A phenylalanine set among valines in a hydrophobic strand is the most distinctive residue of this site on the target, a bacterial extradiol ring-cleavage dioxygenase class III enzyme subunit B domain-containing protein. Every structure and binding outcome here is a computational prediction, and none comes from an assay.

The target's sequence: MSFDDTPLMPVVFVGHGTPMNAIEDNEFVHEWNRLGSELPRPRAILCVSAHWETRGTFVTAMDMPKTIHDFYGFPRELYNQRYAAPGSEELSAIVKDHVKTVELDYEWGLDHGSWSVLKHIYPSADIPVVQLSIDHFKGPQYHYELARELFFSPL

The starting design, a 64-residue minibinder: MKTLVIPVGPDTKAKDVKEKLEEFLKEQGVDVKLPDDDKKVNFFVVKDEKTGEEYLPLIFFNLN

The predicted pose of the binder on its target:
């Protein structure tokens, strides 16, 4: 099935708060639950996480990204959280084809910037998720050019 | 904390996405200026240096 056969998809900007939102019941969690029921269901999600900074730009390409507990000093219950969404080789390949500076990564996974929110929006973890890194050594202009190649290139 | 949802399609202008994001961030008390390029889609990870709060895009793909 082609991605272009479904309704128009949004860009969603979310403040993820603290990692504790993953295990709490609060107004942010309720907002995220509502969002999952209100938005058209996507075929795949690309998440740009501030917690994945690299030299160069990478996109995750593994079939089953691990759940990364990229924080310190939080309760053990938080370290027990898992979000087993699959990756998407198709989306990763599309990103690499459209953004020439992108390389594939098989070592990262889903860090808490993505999974702590996604577990409330799509609790079944059945929508493929791919992460894109922030190039620590590039500024905002580089990242805008990258976004242009993703959003406004015919895909 | 609120979430900003922006429908994006063939007629969407990068300037309009940027303005919506800047207004949303201002409403959250985050005083940042995003780069100015009216021909580009603006996705950007924003950190509020005062609180440490991070805002990140989730990009939903349907490939229209």
């Amino acid at each position: 099935m082609s991605f272009d056969d479904t309704p128009l998809m949004p860009v969603v900007f979310v403040g993820h708060g603290t990692p504790m939102n993953a295990i709490e019941d609060n107004e942010f969690v309720h907002e995220w639950n509502r969002l999952g029921s209100e938005l058209p269901r996507p075929r795949a999600i690309l998440c740009v996480s501030a917690h994945w900074e690299t030299r160069g730009t990478f996109v995750t390409a593994m079939d089953m990204p691990k759940t990364i507990h990229d924080f310190y000093g939080f309760p053990r219950e938080l370290y027990n959280q898992r979000y087993a969404a699959p990756g998407s080789e198709e989306l990763s390949a599309i990103v690499k084809d459209h953004v020439k500076t992108v390389e594939l990564d098989y070592e990262w996974g889903l860090d808490h910037g993505s999974w702590s929110v996604l577990k409330h929006i799509y609790p079944s973890a059945d929508i493929p998720v791919v992460q894109l890194s922030i190039d620590h050594f590039k500024g905002p202009q580089y990242h805008y050019e990258l976004a242009r190649e993703l959003f406004f290139s015919p895909l | 904390m609120k979430t900003l949802v922006i429908p994006v399609g063939p007629d969407t202008k990068a300037k309009d996405v940027k303005e919506k994001l800047e207004e949303f961030l201002k409403e959250q008390g985050v005083d940042v200026k995003l780069p100015d390029d009216d021909k580009k889609v603006n996705f950007f990870v924003v950190k509020d240096e005062k609180t440490g709060e991070e805002y990140l895009p989730l990009i939903f793909f349907n490939l229209n």

Each variant is made from the best design so far, the incumbent, and compared with it. Substitutions always refer to the binder.

What does T3S+G9S do in the loops flanking the binder's first strand? It brings a large predicted gain and becomes the incumbent. The starting design has no reliable placement, whereas now the binder's Ser3 rests against the target's Val14 and Leu35 and hydrogen-bonds through its backbone to Glu31. Binder Ser9 only grazes target Leu8 and Phe152. Neither substitution can be credited alone.

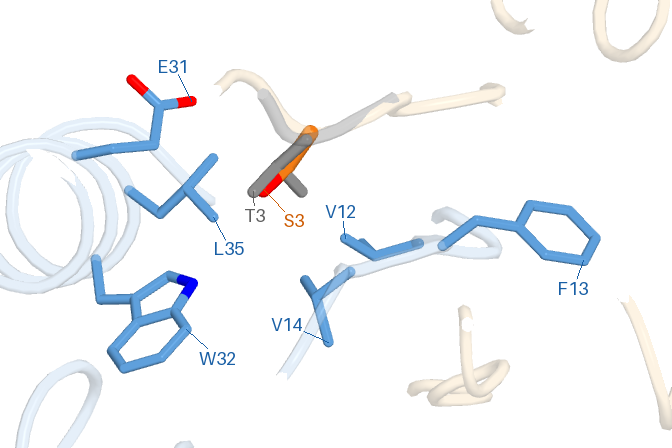
T3S near target Val14, Glu31 and Leu35, with the old side chain gray, the new one orange and target residues blue. Throughout, dashed lines are the polar contacts of just the one model drawn; only those that persist from model to model count as bonds in the text.

How does I6W fare in the first strand? Predicted binding is much weaker. The binder's Ile6 pairs its backbone with target Val11 and lies against Phe13, but with tryptophan no dependable complex emerges. The large indole probably crowds the paired strands.

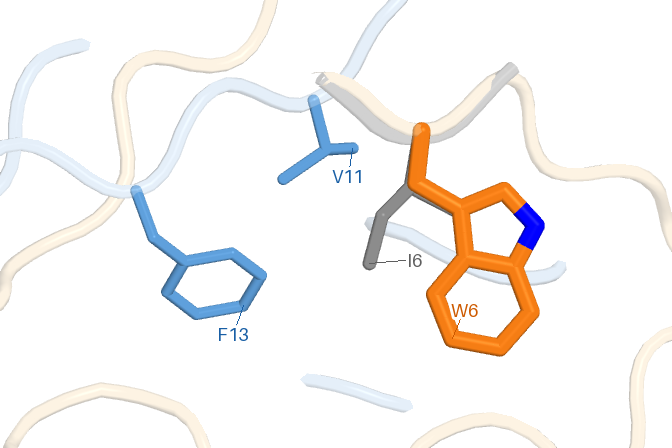
I6W with target Val11 and Phe13.

What about N62F, in the binder's tail? This variant is a far poorer predicted binder. Binder Asn62 touches target Met9, and with phenylalanine the binding arrangement becomes uncertain. An aromatic ring might seem to suit methionine, so that contact does not explain the result.

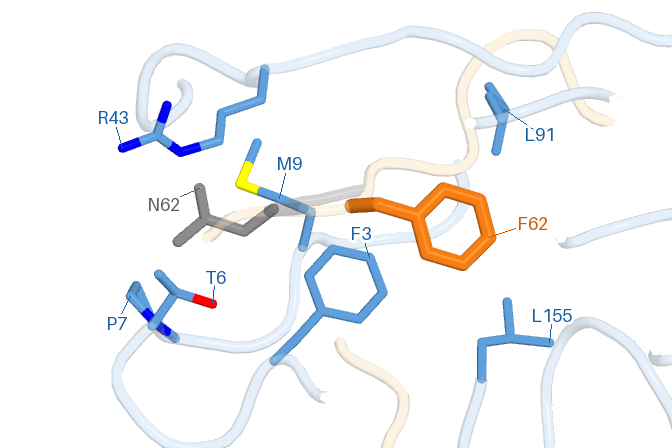
N62F near target Met9, Arg43 and Leu155.

What follows from V17A, in the first helix? The predicted loss is large. The binder's Val17 meets the target's Phe13 and Phe152, while the alanine variant cannot be placed reliably. A lone methyl group probably leaves too much space beside those rings.

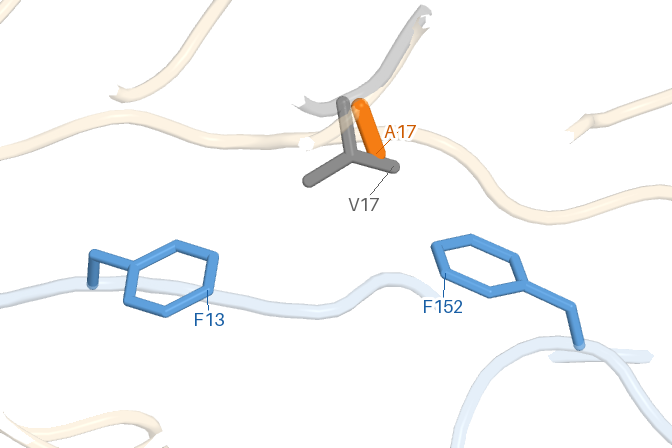
V17A with target Phe13 and Phe152.

How does the loop substitution K39V turn out? It is predicted to bind much worse. Binder Lys39 lies against target Tyr144, and valine leaves the complex poorly defined. Lysine's long, flexible chain may reach a ring that a short, branched one cannot.

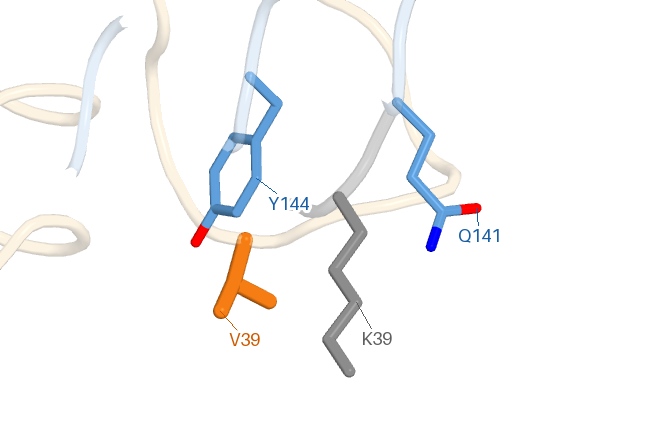
K39V, overlaid on the earlier design's pose, with target Gln141 and Tyr144.

What is the effect of Y55N, in the third strand? It is predicted to weaken binding greatly. The binder's Tyr55 covers target Val14 and Gly15, and no trustworthy arrangement is found with asparagine. Glycine leaves its backbone open to a flat ring, which a small amide probably cannot replace.

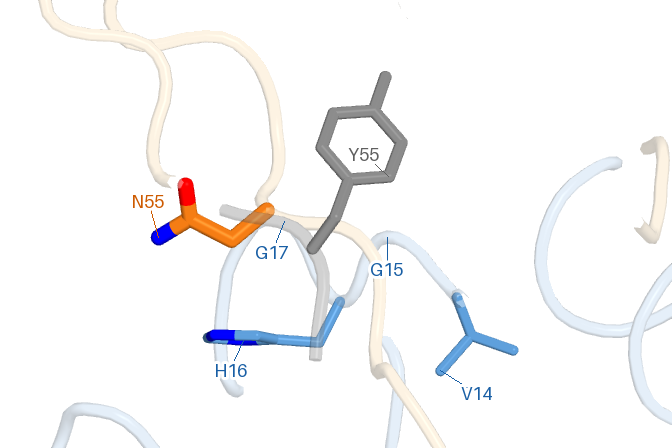
Y55N, overlaid on the earlier design's pose, with target Val14 and Gly15.

And L56S, next along that strand? It is a better predicted binder and takes over as incumbent. Binder Leu56 contacts the target's Val14, Cys47, Gly113 and Val117, whereas serine keeps only the backbone hydrogen bond to Val14. Elsewhere, binder Glu54 gives up its backbone bond to target His16 and meets Ala50, binder Leu63 reaches target Arg43 and Ala44, and binder Ser3 leaves target Leu35. The lost packing does not explain a gain, but a smaller side chain may let the strand settle differently.

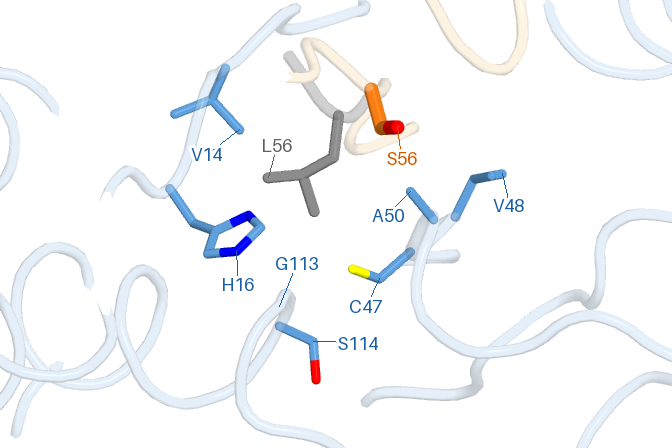
L56S near target Val14, Cys47, Val48 and Gly113.

What does V8I+P10L do in the loop after the first strand? Predicted binding becomes much weaker. Like valine, binder Ile8 touches target Val11, and it adds Phe151 and Phe152, but the backbone bond to Met9 disappears. Binder Leu10 presses on target Pro154, which proline only brushes, while binder Val17 loses target Phe13. Added bulk may disturb the strand pairing, though either substitution could be responsible.

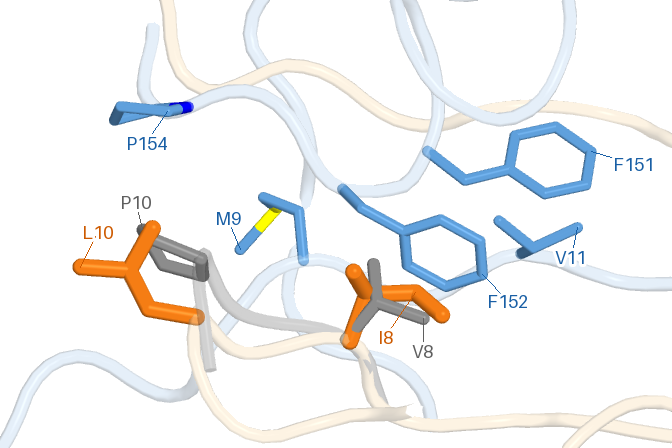
V8I+P10L with target Met9, Val11, Phe151, Phe152 and Pro154.

How does V41L, in a loop, compare? It gives a predicted loss, plain but not large. Valine and leucine alike only skim the target's Pro140 and Tyr144, so the contacts offer no explanation.

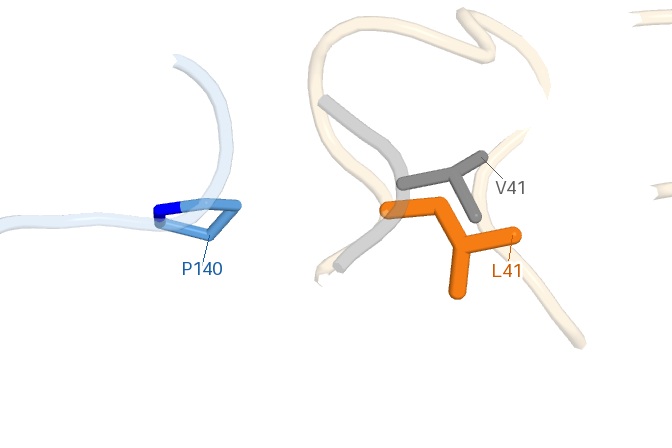
V41L beside target Pro140.

What happens with I6Y+F44Y? The pair is predicted to bind far worse, with no convincing placement. In the incumbent, binder Ile6 sits by target Val11 and Phe13, and the loop residue Phe44 nestles among the target's Val48, Leu132, Ile134, His143, Leu146, Ala147 and Phe151. Burying a hydroxyl in that largely nonpolar pocket could be costly, but a ring at binder position 6, as in I6W, might account for the loss alone.

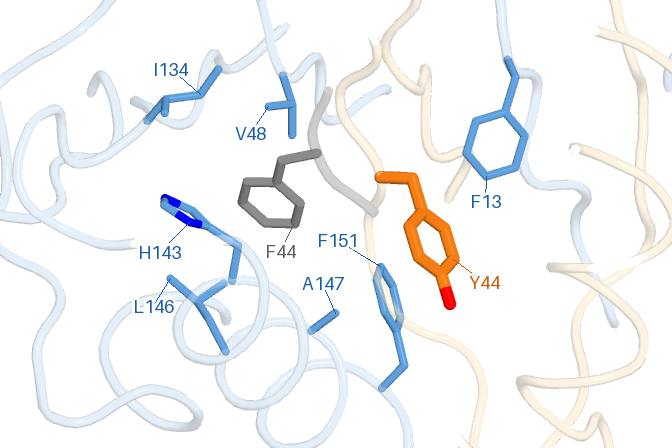
F44Y among target Val48, Ile134, His143, Leu146 and Phe151.

What comes of E53Q, in the third strand? Predicted binding is essentially unchanged, and the incumbent stays. Binder Glu53 hydrogen-bonds to the backbone of target His16 and Gly17. Glutamine loses those bonds but still touches Gly15, suggesting that they contribute little overall, perhaps because water competes for them.

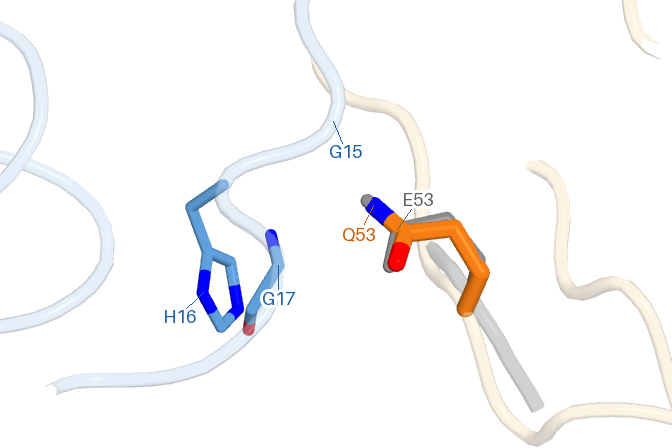
E53Q with target Gly15, His16 and Gly17.

How does I59V fare, farther along the same strand? It is predicted to strengthen binding and becomes the incumbent. Binder Val59 keeps isoleucine's backbone bond to target Leu46 and its contact with Phe151, while trading side-chain contact with Leu46 for Val11. Binder Ser56 also gains target Val48, and binder Phe43 loses target Phe151. Valine retains the branching that suits a strand and may fit more comfortably with one carbon fewer.

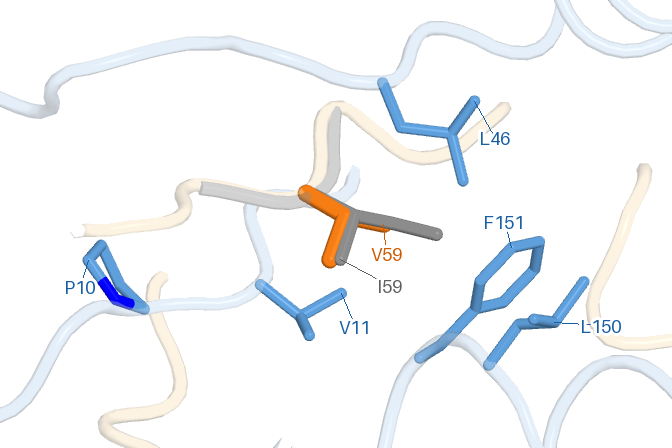
I59V with target Val11, Leu46 and Phe151.

What does V8F do? It produces a large predicted loss. Binder Phe8 retains valine's backbone bond to target Met9 and its contacts with Val11 and Phe152, and spreads onto Met9, Pro10 and Phe151. However, the binder's Leu4, Pro7 and Ala14 lose the target's Phe13, Leu8 and Arg148, respectively. The ring seems to win local contact by displacing other parts of the binder.

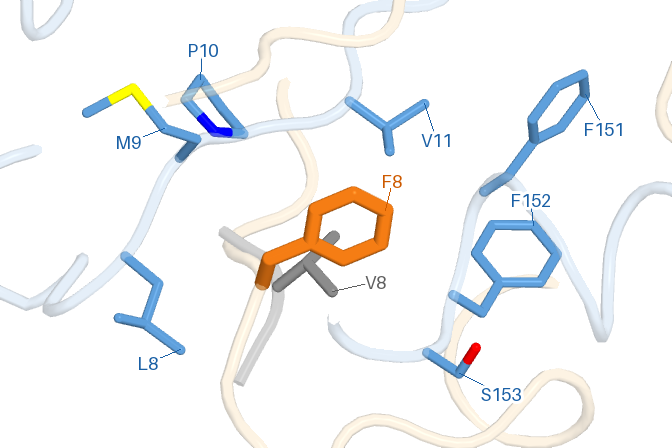
V8F near target Met9, Pro10, Val11, Phe151 and Phe152.

What about F43V+P57A, in a loop and the third strand? This is a much poorer predicted binder. Binder Phe43 contacts the target's Phe13, Tyr144, Ala147 and Phe152, whereas valine reaches only Phe151. Binder Ala57 keeps proline's backbone bond to target Val48 and its contact with Phe13, but no longer nestles against Val48 or Phe151. Both substitutions remove nonpolar surface, a plausible cause that cannot be assigned to either alone.

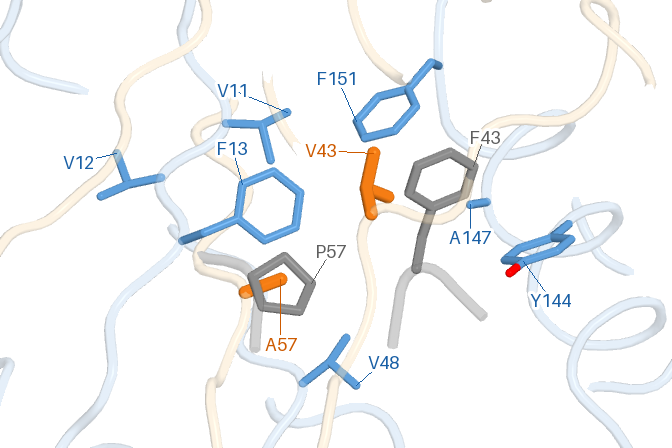
F43V+P57A with target Phe13, Val48, Tyr144, Ala147 and Phe151.

How does the loop substitution N42P turn out? Predicted binding is far weaker. Binder Asn42 meets target Pro140 and His143, while proline meets Tyr144 instead. Some contacts form elsewhere, but the binder's Leu4 and Ile6 both lose target Phe13. Proline's restricted backbone may reshape the loop and shift the whole binder.

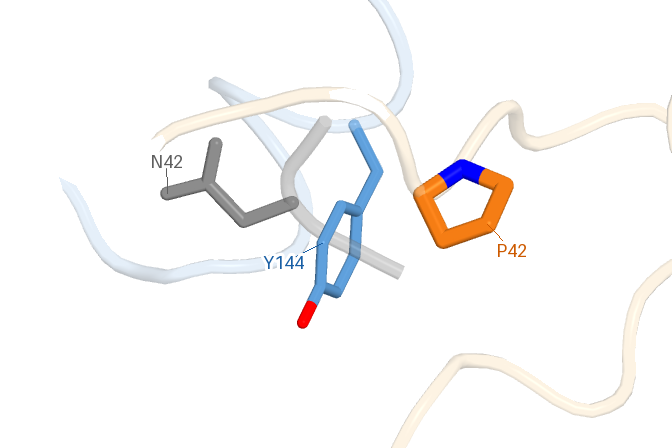
N42P beside target Tyr144, with the old binder overlaid on the new pose.

What follows from V5W, in the first strand? It is predicted to weaken binding sharply. Binder Val5 fits against the target's Pro10, Val12 and Leu39, and the tryptophan variant has no reliable position. The space probably suits only a compact hydrophobic group.

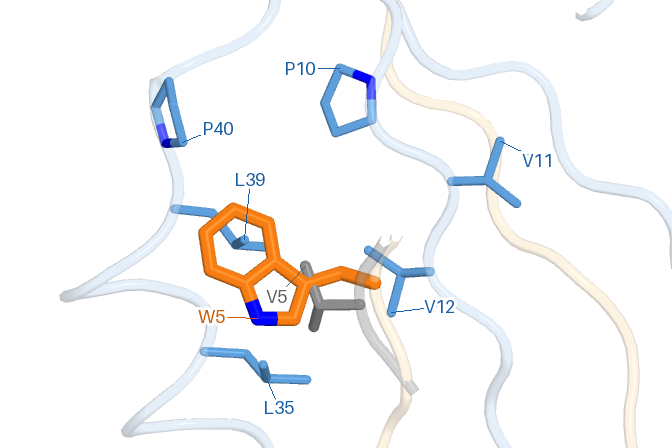
V5W near target Pro10, Val12 and Leu39.

How does V8I+F60V compare? The predicted loss is large. Binder Ile8 adds target Pro10 to valine's contacts but loses the backbone bond to Met9. In the third strand, binder Phe60 spans the target's Met9, Pro10, Val12, Leu39, Pro42, Ile45 and Tyr122, with a backbone bond to Pro10. Valine loses that bond and reaches only Met9, Pro10 and Pro42. An underfilled pocket is plausible, though V8I may share the responsibility.

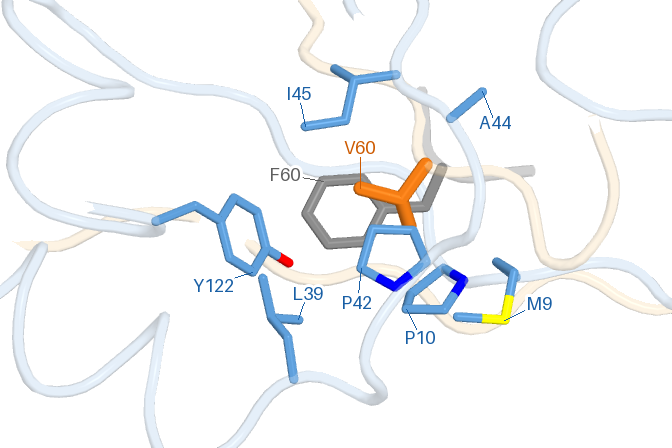
F60V among target Met9, Pro10, Leu39, Pro42, Ile45 and Tyr122.

What does L4M+F60P do to the first and third strands? It is predicted to bind much worse. Binder Met4 keeps the backbone bond to target Phe13 but loses leucine's side-chain contact with it. Binder Pro60 touches only target Met9, Pro10 and Pro42, and lacks the amide hydrogen needed to bond to Pro10. Lost packing and lost strand pairing may both matter, but the substitutions are not tested separately.

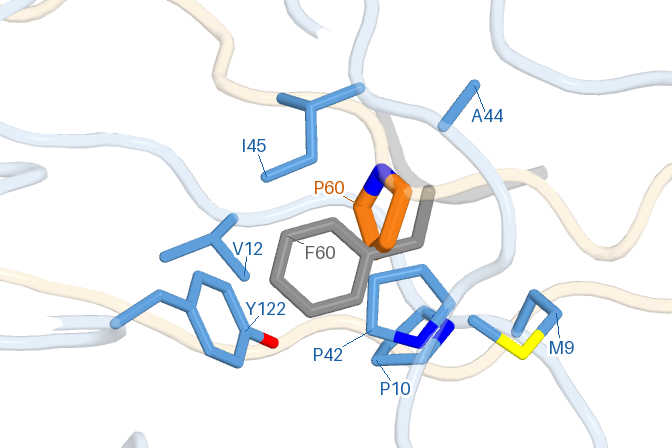
F60P among target Met9, Pro10, Val12, Pro42 and Ile45.

What is the effect of F43M+L63F, both in loops? Predicted binding is much weaker. Binder Met43 keeps the target's Tyr144, Ala147 and Phe152 but loses Phe13. Binder Phe63 retains leucine's contacts with target Arg43, Ala44, Glu90 and Leu91, adding Ile94 and a hydrogen bond from its backbone to Arg43. Meanwhile, binder residues 5, 7 and 9 lose contacts with target Pro10 or Leu8. Both replacements of binder Phe43 lose target Phe13, which hints that the ring matters, though neither is tested alone.

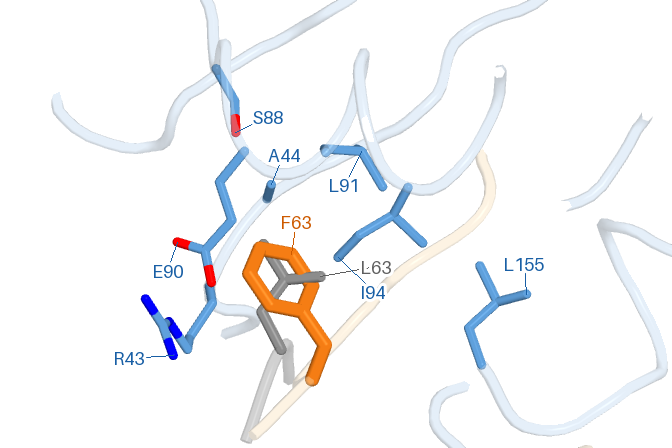
L63F near target Arg43, Ala44, Glu90, Leu91 and Ile94.

The best design overall carries T3S+G9S+L56S+I59V. It is a far better predicted binder than the start, and its interface is modelled with confidence.

Its sequence: MKSLVIPVSPDTKAKDVKEKLEEFLKEQGVDVKLPDDDKKVNFFVVKDEKTGEEYSPLVFFNLN

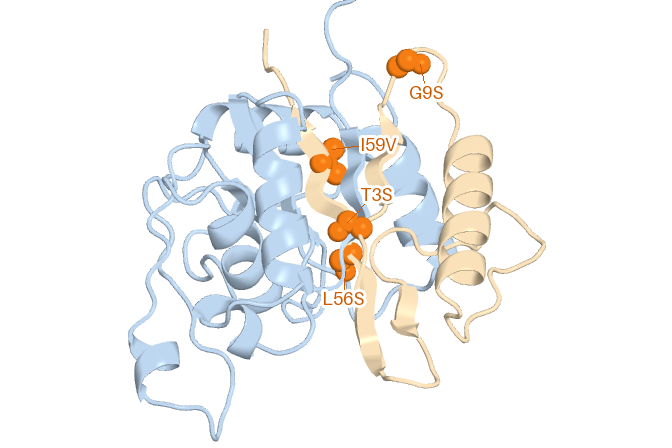
The whole final complex, with the target pale blue, the binder pale orange and side chains that differ from the start as orange spheres.

The predictions favor a binder that pairs backbone to backbone with the target's strands. Binder residues 4, 6 and 8 follow target Phe13, Val11 and Met9, while binder residues 56 to 61 run between the target's Pro10 to Val14 and its Arg43 to Val48. Compact hydrophobic side chains suit binder positions 5, 6, 8 and 59, with serine preferred to leucine at 56. The serines at 3 and 9 are supported only as a pair.

Around this core, the predictions favor binder Val17 against target Phe13 and Phe152, Tyr55 over target Val14 and Gly15, and Lys39 beside target Tyr144. Phenylalanines at binder positions 43, 44 and 60 fill broad nonpolar patches and appear worth keeping, although that evidence comes from combined substitutions. The charge at binder position 53 seems dispensable. The changes to avoid are large rings at binder positions 5, 6, 8 and 62, proline at 42, leucine at 41, and shorter side chains at 17, 39 and 55, along with added bulk that wins local contact at the expense of strand pairing.